# A nanobody on the strands of a DUF1653 protein

The nanobody covered a face of a DUF1653 domain-containing protein built mainly from β-strands. Exposed hydrophobic side chains filled the middle, with acidic residues along one edge and a loop bearing a tyrosine along another.

Target sequence: MSDVPQPGTMWRHYNGKQYEVLAIANIASENPRYPVTVIYVGDNGNIWTRDASDWHRSMTLIEDRKCN

Starting nanobody: QVQLQESGGGLVAAGGSLRLSCAASGNGYSVILMGWYRQAPGKERELVASITEYGRERYADSVKGRFTISRDNAKNTVYLAMASLKPEDTAVYYCAALFLRRGGDPDEPDEPYQYWGQGTQVTVSS

Folding the sequences together gives this model.
């Protein structure tokens, strides 16, 4: 399964806060100095980055079950 | 390099309306997030509204139902329609835009940049 979240998706941190994935930097990198990086935003407008390999440790995808 | 030009601020009576606009220039880059922040005297800058490349809008609780953000993708311009204005909305309003600059070789990583406008004063008289 894909380890990299898709831009435009919403995620919930285990602390309850929600985030939107804005973009993925270094998407094709295999160089450890330039890891694949998630750029995301919280509800207060703060912009964050995180190594994509660490994304799923704390984030769970928010899904709209009505369409499924 | 990237420039943000705000307009539309001013003085308005309580209950009135204003429309702010912010145009981003700087050719060749996609804007992944645009929004408005405000700072009143003695207070920290806070998010008012933002809109992402994917259309998701965010609003501060204090403006929900009264303010609407929108954008014109062709012009990299964001608008803030402000209705039912209150004296508490008095502040300097700043436009902000986030870009992702793609690197061109193995030693040049992709870099996000956030740019800020100069600010425009909104004053709501009671």
């Amino acid at each position: 399964m894909s380890d990299v979240p898709q831009p435009g998706t919403m995620w919930r941190h285990y602390n309850g806060k929600q985030y939107e994935v804005l973009a993925i930097a270094n998407i094709a990198s295999e160089n450890p100095r330039y890891p694949v990086t998630v750029i995301y935003v919280g509800d207060n407008g703060n912009i964050w980055t995180r190594d994509a390999s660490d994304w799923h440790r704390s984030m769970t995808l928010i899904e709209d079950r009505k369409c499924n | 390099q990237v420039q943000l030009q705000e307009s539309g601020g001013g003085l308005v009576a309580a209950g009135g309306s204003l429309r702010l606009s912010c145009a981003a220039s700087g050719n060749g880059y996609s804007v992944i997030l645009m929004g408005w922040y405000r700072q009143a005297p003695g207070k920290e800058r806070e998010l008012v509204a933002s809109i992402t490349e994917y259309g998701r809008e965010r609003y501060a609780d204090s403006v929900k139902g009264r303010f609407t953000i929108s954008r014109d993708n062709a012009k990299n311009t964001v608008y803030l329609a402000m209705a039912s204005l209150k004296p508490e909305d008095t502040a300097v309003y700043y436009c902000a835009a986030l870009f992702l600059r793609r690197g061109g070789d193995p030693d040049e990583p992709d870099e996000p940049y956030q740019y800020w406008g100069q600010g425009t004063q909104v004053t709501v008289s009671s």

All structures and binding outcomes here were computed, and none was measured. Each design mutated the template, meaning the best nanobody so far. Numbering runs sequentially along each chain rather than following an antibody scheme, and residues belong to the nanobody unless identified as the target's.

## CDR3 and the hydrophobic centre

The first design was Leu100→Ala + Asp110→Tyr. Leu100 had rested on target Ile39, while Asp110 lay against target Ala25 and hydrogen-bonded with target Asn26. Set against the template, the design was predicted to bind far more weakly. No reliable complex emerged, perhaps because hydrophobic and polar anchors were disturbed together.

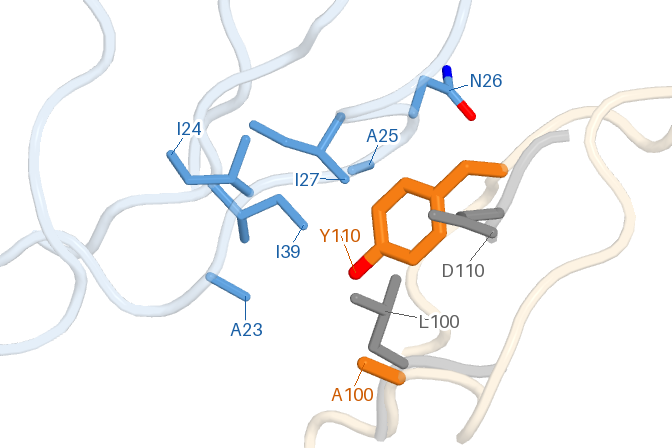
Leu100→Ala + Asp110→Tyr near target Ala25, Asn26 and Ile39, with old side chains gray, new ones orange and target residues blue. In every panel, a dashed line is a polar contact in that particular model; only those that persist from model to model count as bonds in the text.

In Leu33→Tyr + Asp107→Ser, the CDR1 leucine had contacted target Ile47, and the aspartate's backbone had hydrogen-bonded to target Tyr34. Predicted affinity improved, and this became the template. Tyr33 spanned target Leu22, Val41 and Ile47, whereas Ser107 only grazed target Tyr34. Broader hydrophobic coverage was a plausible cause, although neither mutation was tested alone.

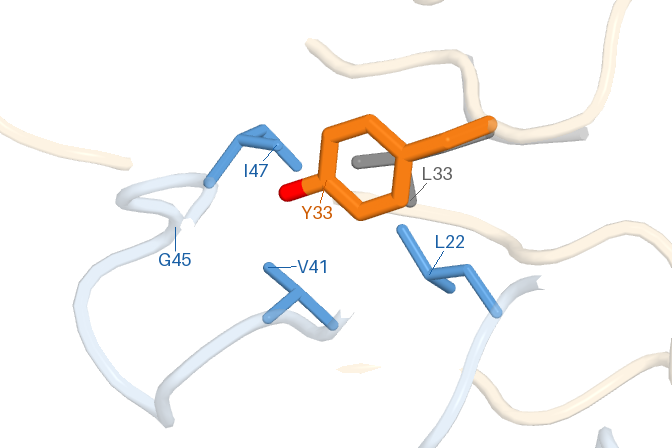
Leu33→Tyr among target Leu22, Val41 and Ile47.

## CDR2 and its neighbours

Next came Tyr54→Val + Arg56→Leu + Arg102→Asn + Pro106→Leu. Tyr54 had covered target Pro7 and Gly8. Arg56 had formed a salt bridge with target Glu20, lain along target Met10 and hydrogen-bonded to the target's Gly8 backbone. Arg102 had bonded to the target's Ile24 backbone, and Pro106 had skimmed the target loop around Ala28. The predicted result was a large loss. The model could not place the nanobody confidently, and no single mutation could be blamed.

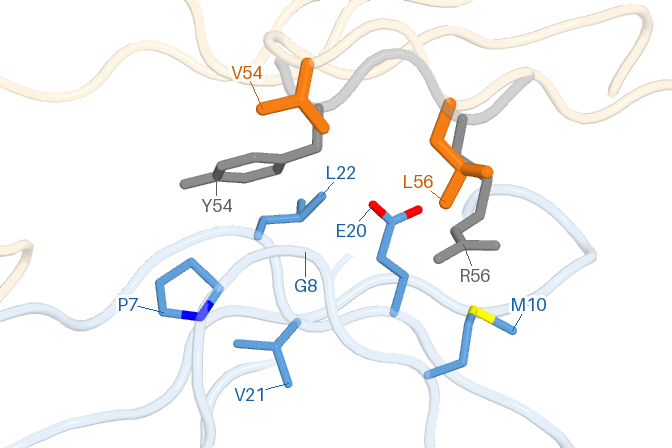
Tyr54→Val + Arg56→Leu, laid onto the template's pose, near target Pro7, Gly8, Met10 and Glu20.

Tyr54→Leu + Arg56→Gly + Arg58→Gly + Leu100→Phe again changed Tyr54 and Arg56, along with Arg58, which bridged target Glu20 and Asp43, and Leu100, now only brushing target Ala23 and Ile39. Modelled binding was far inferior to the template's. Phe100 reached target Ala25 and Ile39, but the mutated CDR2 positions lost steady contact and the nanobody shifted. Both arginines had probably helped fix its orientation.

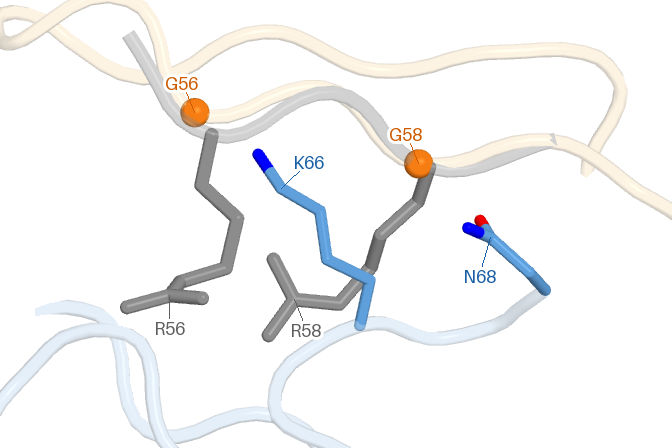
Arg56→Gly + Arg58→Gly, with the old binder laid onto the new pose, near target Lys66 and Asn68.

Tyr33→Leu + Glu53→Ile + Glu57→Pro + Gln114→Leu replaced the tyrosine on the hydrophobic centre, two glutamates without stable contacts, and a glutamine that grazed target Ile47. Predicted affinity held steady. Leu33 kept target Leu22 and Val41, Leu114 took over target Ile47, and Leu100 settled onto target Ala25 and Ile39. These contacts may have compensated for the missing ring.

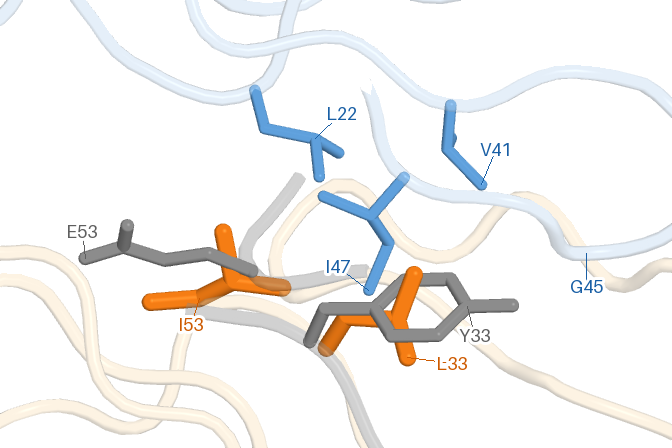
Tyr33→Leu + Glu53→Ile, shown with target Leu22, Val41 and Ile47.

## The rim and the acidic edge

Pro109→Leu altered a CDR3 residue lying against target Tyr34. The prediction was a loss of binding. Leucine touched the same tyrosine, so the contacts did not explain the decline.

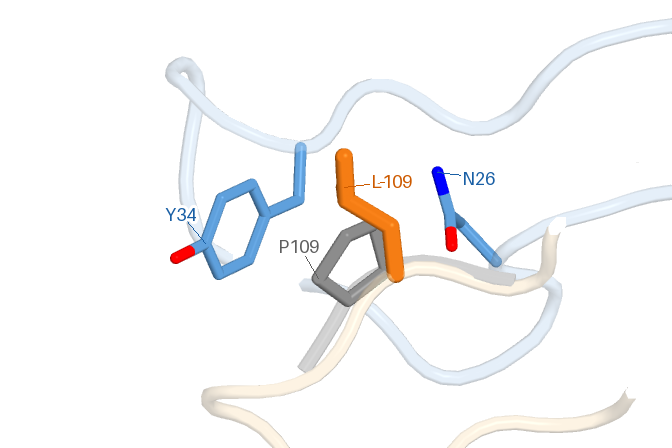
Pro109→Leu beside target Asn26 and Tyr34.

Tyr33→Arg + Arg58→Ala + Pro106→Ser + Asp110→Pro changed the partners of the target's hydrophobic centre, its acidic pair and its Asn26, as well as the peripheral Pro106. Beside the template, expected binding was far poorer, with no dependable pose. Arginine brought charge to a nonpolar patch, alanine could form no salt bridge, and proline lacked a backbone NH to donate. Any of these could have contributed.

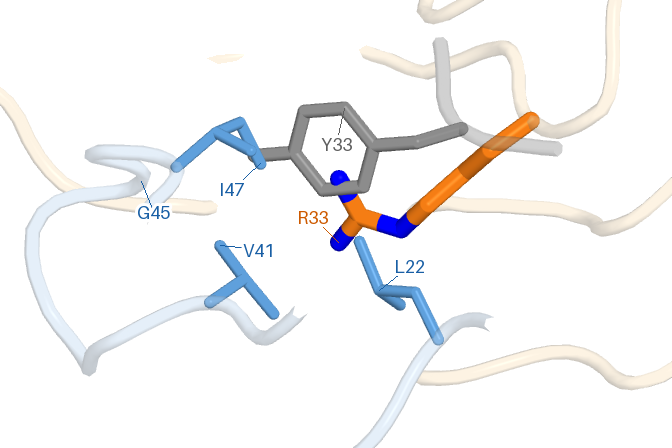
Tyr33→Arg near target Leu22, Val41 and Ile47.

In Arg56→His + Arg102→Gly + Pro106→Arg + Pro112→Arg, the arginines had held target Glu20 and Ile24, Pro106 had sat at the rim, and Pro112 had rested on target Ile39. Predicted affinity fell sharply. His56 hydrogen-bonded to target Glu20 without a salt bridge, and positions 102 and 112 lost steady contact. Even the unchanged Asp110 let go, suggesting that CDR3 had loosened more widely.

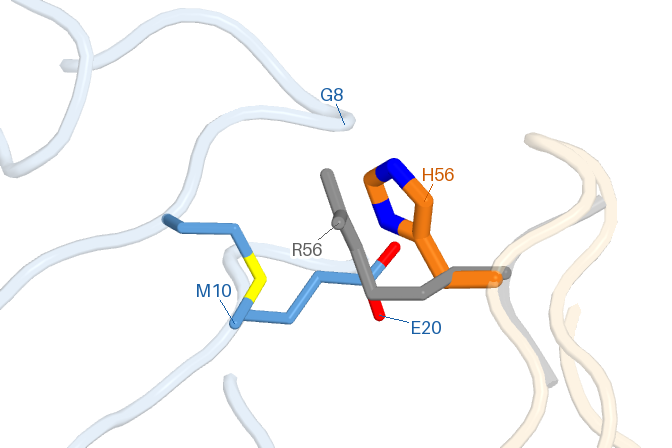
Arg56→His near target Gly8, Met10 and Glu20.

Arg58→Lys + Leu98→Ile + Leu100→Val + Asp110→Asn made conservative swaps at residues facing, respectively, the target's acidic pair, Ile47, Ile39 and Asn26. The computed outcome was a large loss, and no convincing complex formed. Similar chemistry was apparently not enough, possibly because these sites also depended on side-chain shape and exact hydrogen-bond geometry.

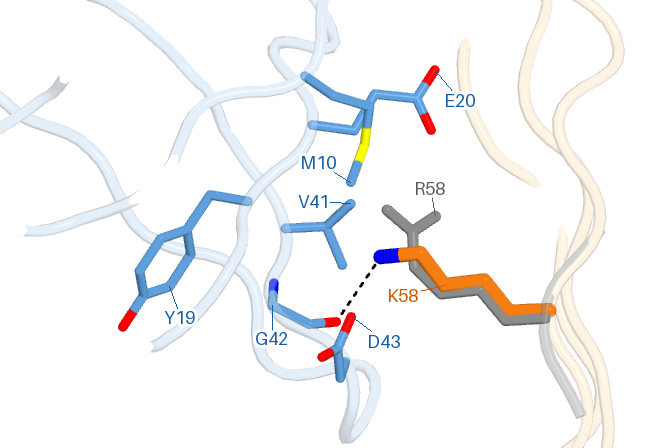
Arg58→Lys near target Glu20 and Asp43.

Tyr33→Ser + Arg56→Asp + Leu98→Phe + Pro106→Gly replaced the central tyrosine, an arginine paired with target Glu20, the leucine on target Ile47 and the rim proline. Against the template, predicted binding was much weaker. Phe98 reached target Ile39 as well as Ile47, but Ser33 made no lasting contact and Pro112 left target Ile39. Asp56 sat close to target Glu20, where like charges probably repelled.

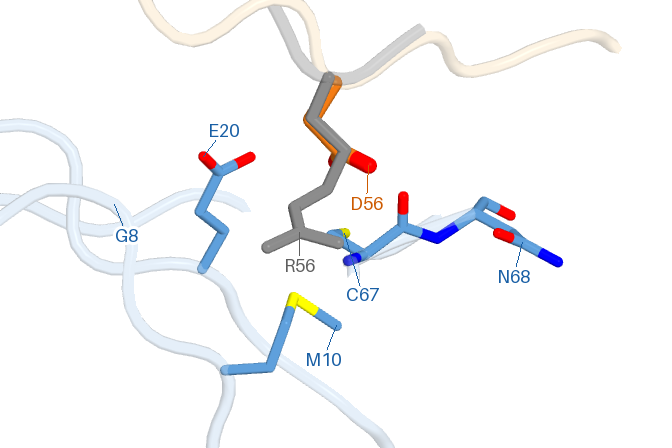
Arg56→Asp near target Met10, Glu20 and Cys67.

## Side chains along the strands

Arg56→Leu then changed only the arginine spanning target Gly8, Met10 and Glu20. Modelled affinity declined. Leucine retained just target Gly8, while Tyr33 lost target Val41 and Ile47 and the framework contacts rearranged. Arg56 therefore seemed to help seat the whole nanobody, probably through its reach and positive charge.

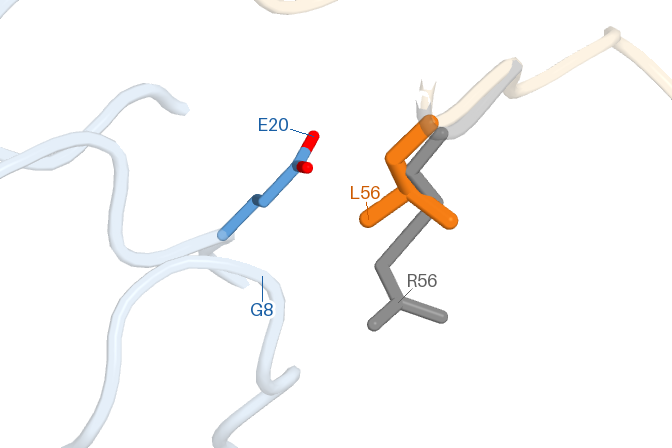
Arg56→Leu, with the old binder laid onto the new pose, near target Gly8 and Glu20.

Pro112→Tyr replaced the proline on target Ile39. The prediction was a gain, and the design became the template. Tyr112 covered target Ala25, Ile39 and Thr49, and Gln114 moved against target Ile47. The larger ring likely buried surface that proline could not reach.

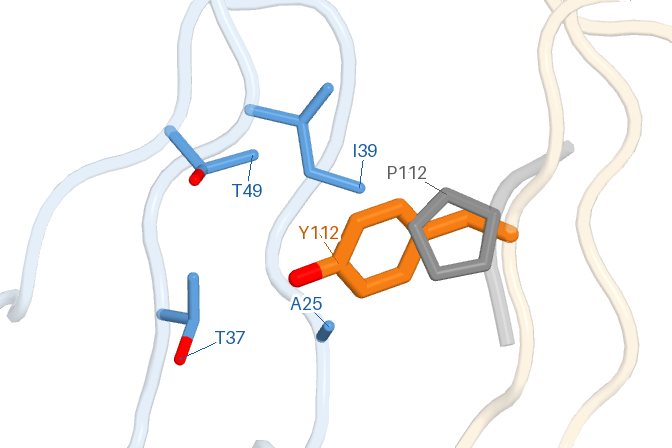
Pro112→Tyr among target Ala25, Thr37, Ile39 and Thr49.

Ile32→Leu altered a CDR1 residue only lightly touching target Leu22 and Ala23. Its predicted binding was indistinguishable from the template's. Leu32 packed against both, and Tyr54 engaged target Leu22, but Tyr33 lost that residue and Gln114 lost target Ile47. The gains and losses may have cancelled.

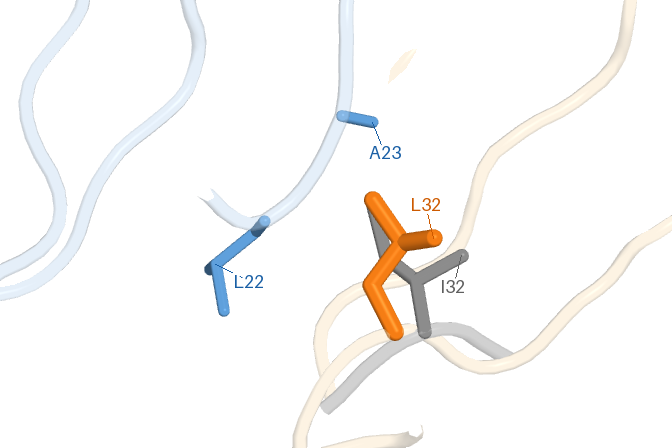
Ile32→Leu beside target Leu22 and Ala23.

Ile32→Leu + Thr52→Ser + Glu57→Ile + Gln114→Leu repeated that mutation with three others. Thr52 had hydrogen-bonded to target Glu20 and touched target Leu22, Glu57 had no stable partner, and Gln114 lay on target Ile47. Predicted affinity improved, and all four were carried into the template. Ser52 kept the hydrogen bond, Leu32 met target Ala23, and Leu114 gave target Ile47 a nonpolar partner, while Ile57 stayed clear. Tyr54 gained packing and a backbone hydrogen bond at target Leu22, though Arg56 lost its bond to target Gly8. Since Ile32→Leu alone had been neutral, the benefit probably involved the other mutations.

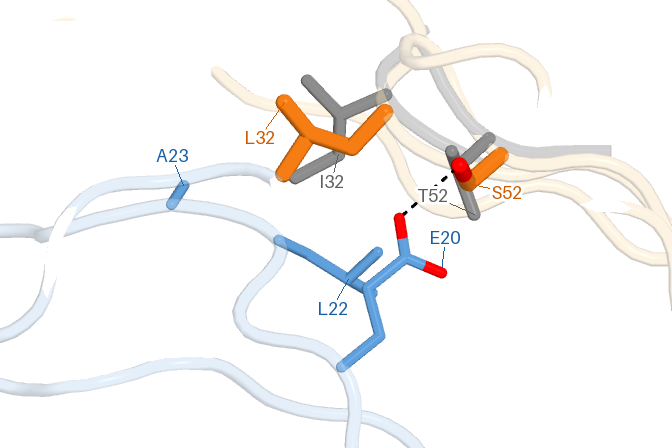
Thr52→Ser + Ile32→Leu near target Glu20, Leu22 and Ala23.

## CDR3 and the periphery

Pro109→Trp returned to the proline against target Tyr34. The prediction showed no real change, and the template stood. Tryptophan kept that contact without adding others. Because it was tolerated where leucine had not been, albeit in a different template, proline's rigidity did not appear essential.

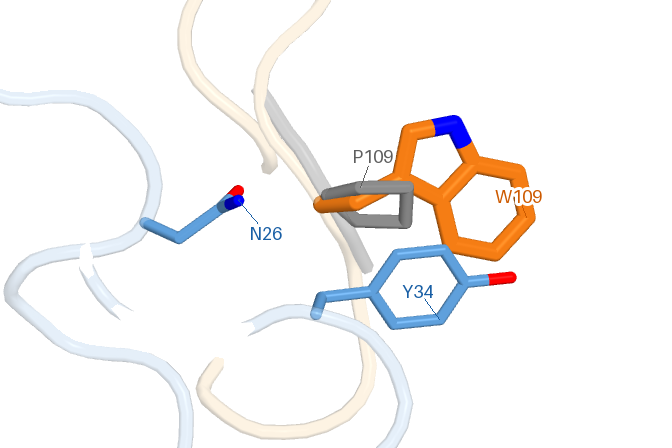
Pro109→Trp beside target Asn26 and Tyr34.

Leu98→Asp + Pro106→Leu changed the leucine on target Ile47 and the proline skimming target Ala28 and Ser29. Compared with the template, expected binding was far weaker, and no trustworthy pose remained. Burying a carboxylate against isoleucine was the likelier problem, though Leu106 could not be ruled out.

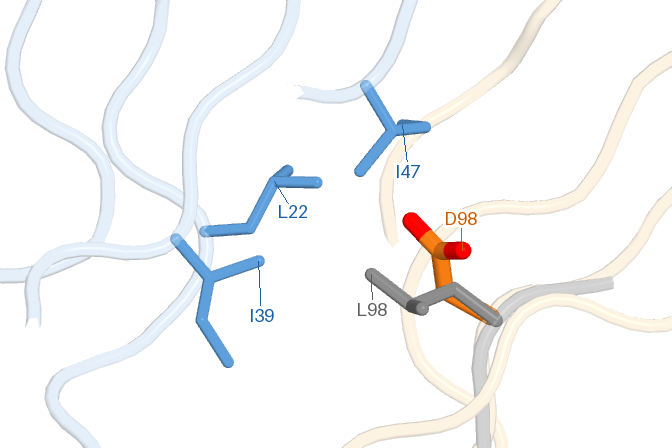
Leu98→Asp, laid onto the template's pose, near target Leu22, Ile39 and Ile47.

Asp105→Gly + Glu108→Gly removed two acidic CDR3 side chains with no steady target contact. Computed affinity stayed about the same. The glycines made no contacts either, suggesting that these positions contributed little.

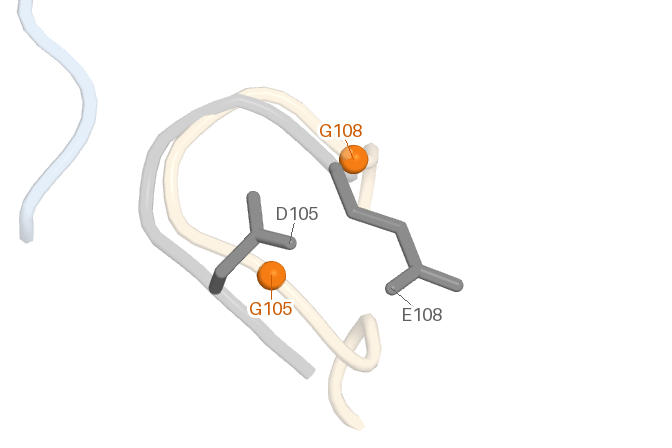
Asp105→Gly + Glu108→Gly, with no target residue close enough to draw.

In Arg102→Leu + Pro109→Tyr, the arginine had hydrogen-bonded to the target's Ile24 backbone and the proline had lain on target Tyr34. The predicted result was a loss. Tyr109 preserved its contact, but Leu102 made none. The missing hydrogen bond was a reasonable suspect, although position 109 had also proved sensitive.

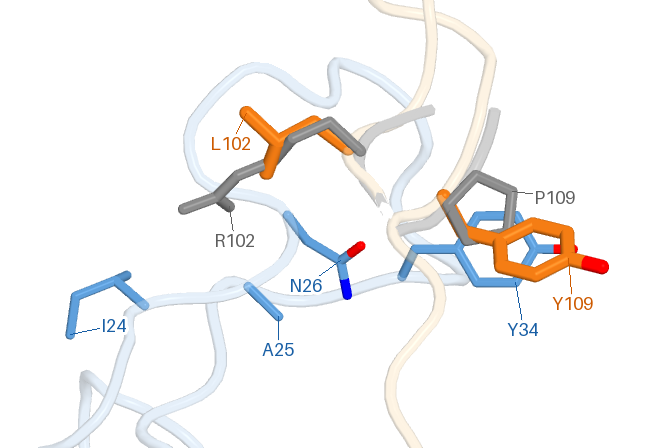
Arg102→Leu + Pro109→Tyr near target Ile24 and Tyr34.

Glu53→Asp + Glu108→Gly changed two residues without stable target partners. Modelled binding matched the template's, and neither replacement engaged the target. Arg56 regained its bond to target Gly8 while Tyr54 released target Leu22, an apparently even exchange.

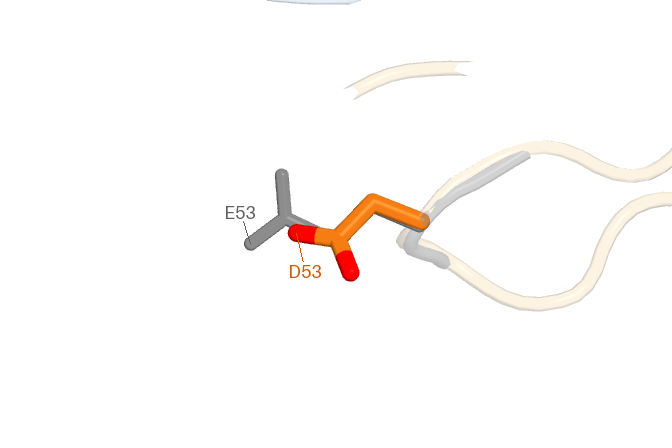
Glu53→Asp, with no target residue near enough to show.

## The whole interface

The best design carried Ile32→Leu + Leu33→Tyr + Thr52→Ser + Glu57→Ile + Asp107→Ser + Pro112→Tyr + Gln114→Leu. It was predicted to bind far better than the starting nanobody, with a confidently modelled interface.

Final nanobody: QVQLQESGGGLVAAGGSLRLSCAASGNGYSVLYMGWYRQAPGKERELVASISEYGRIRYADSVKGRFTISRDNAKNTVYLAMASLKPEDTAVYYCAALFLRRGGDPSEPDEYYLYWGQGTQVTVSS

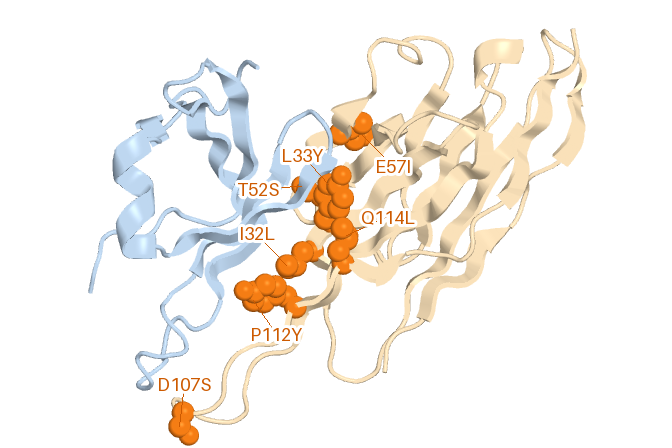
The final complex, with the target pale blue, the nanobody pale orange and side chains that differ from the start as orange spheres.

The predictions favored broad hydrophobic coverage of the target's strands. Tyr33, Leu98 and Leu114 shared target Ile47, with Tyr33 also reaching target Leu22 and Val41. Tyr112, the only gain isolated by a single mutation, covered target Ala25, Ile39 and Thr49.

Around that centre, they favored arginines at 56 and 58 facing the target's acidic edge, and a small hydroxyl side chain at 52 bonding to target Glu20. The best design also retained Tyr54, Arg102 and Asp110, which hydrogen-bonded to the target backbone at Leu22, Ile24 and Asn26, and framework Tyr37 and Leu47 near target Gly45. Proline or tryptophan suited position 109, while positions 53, 57, 105 and 108 were permissive.

The predictions argued against leucine at 56 or 109, each tested alone. Less directly, from combined mutations, they argued against charge on the hydrophobic centre at 33, 98 or 112, an acid facing target Glu20, and replacing several polar anchors at once.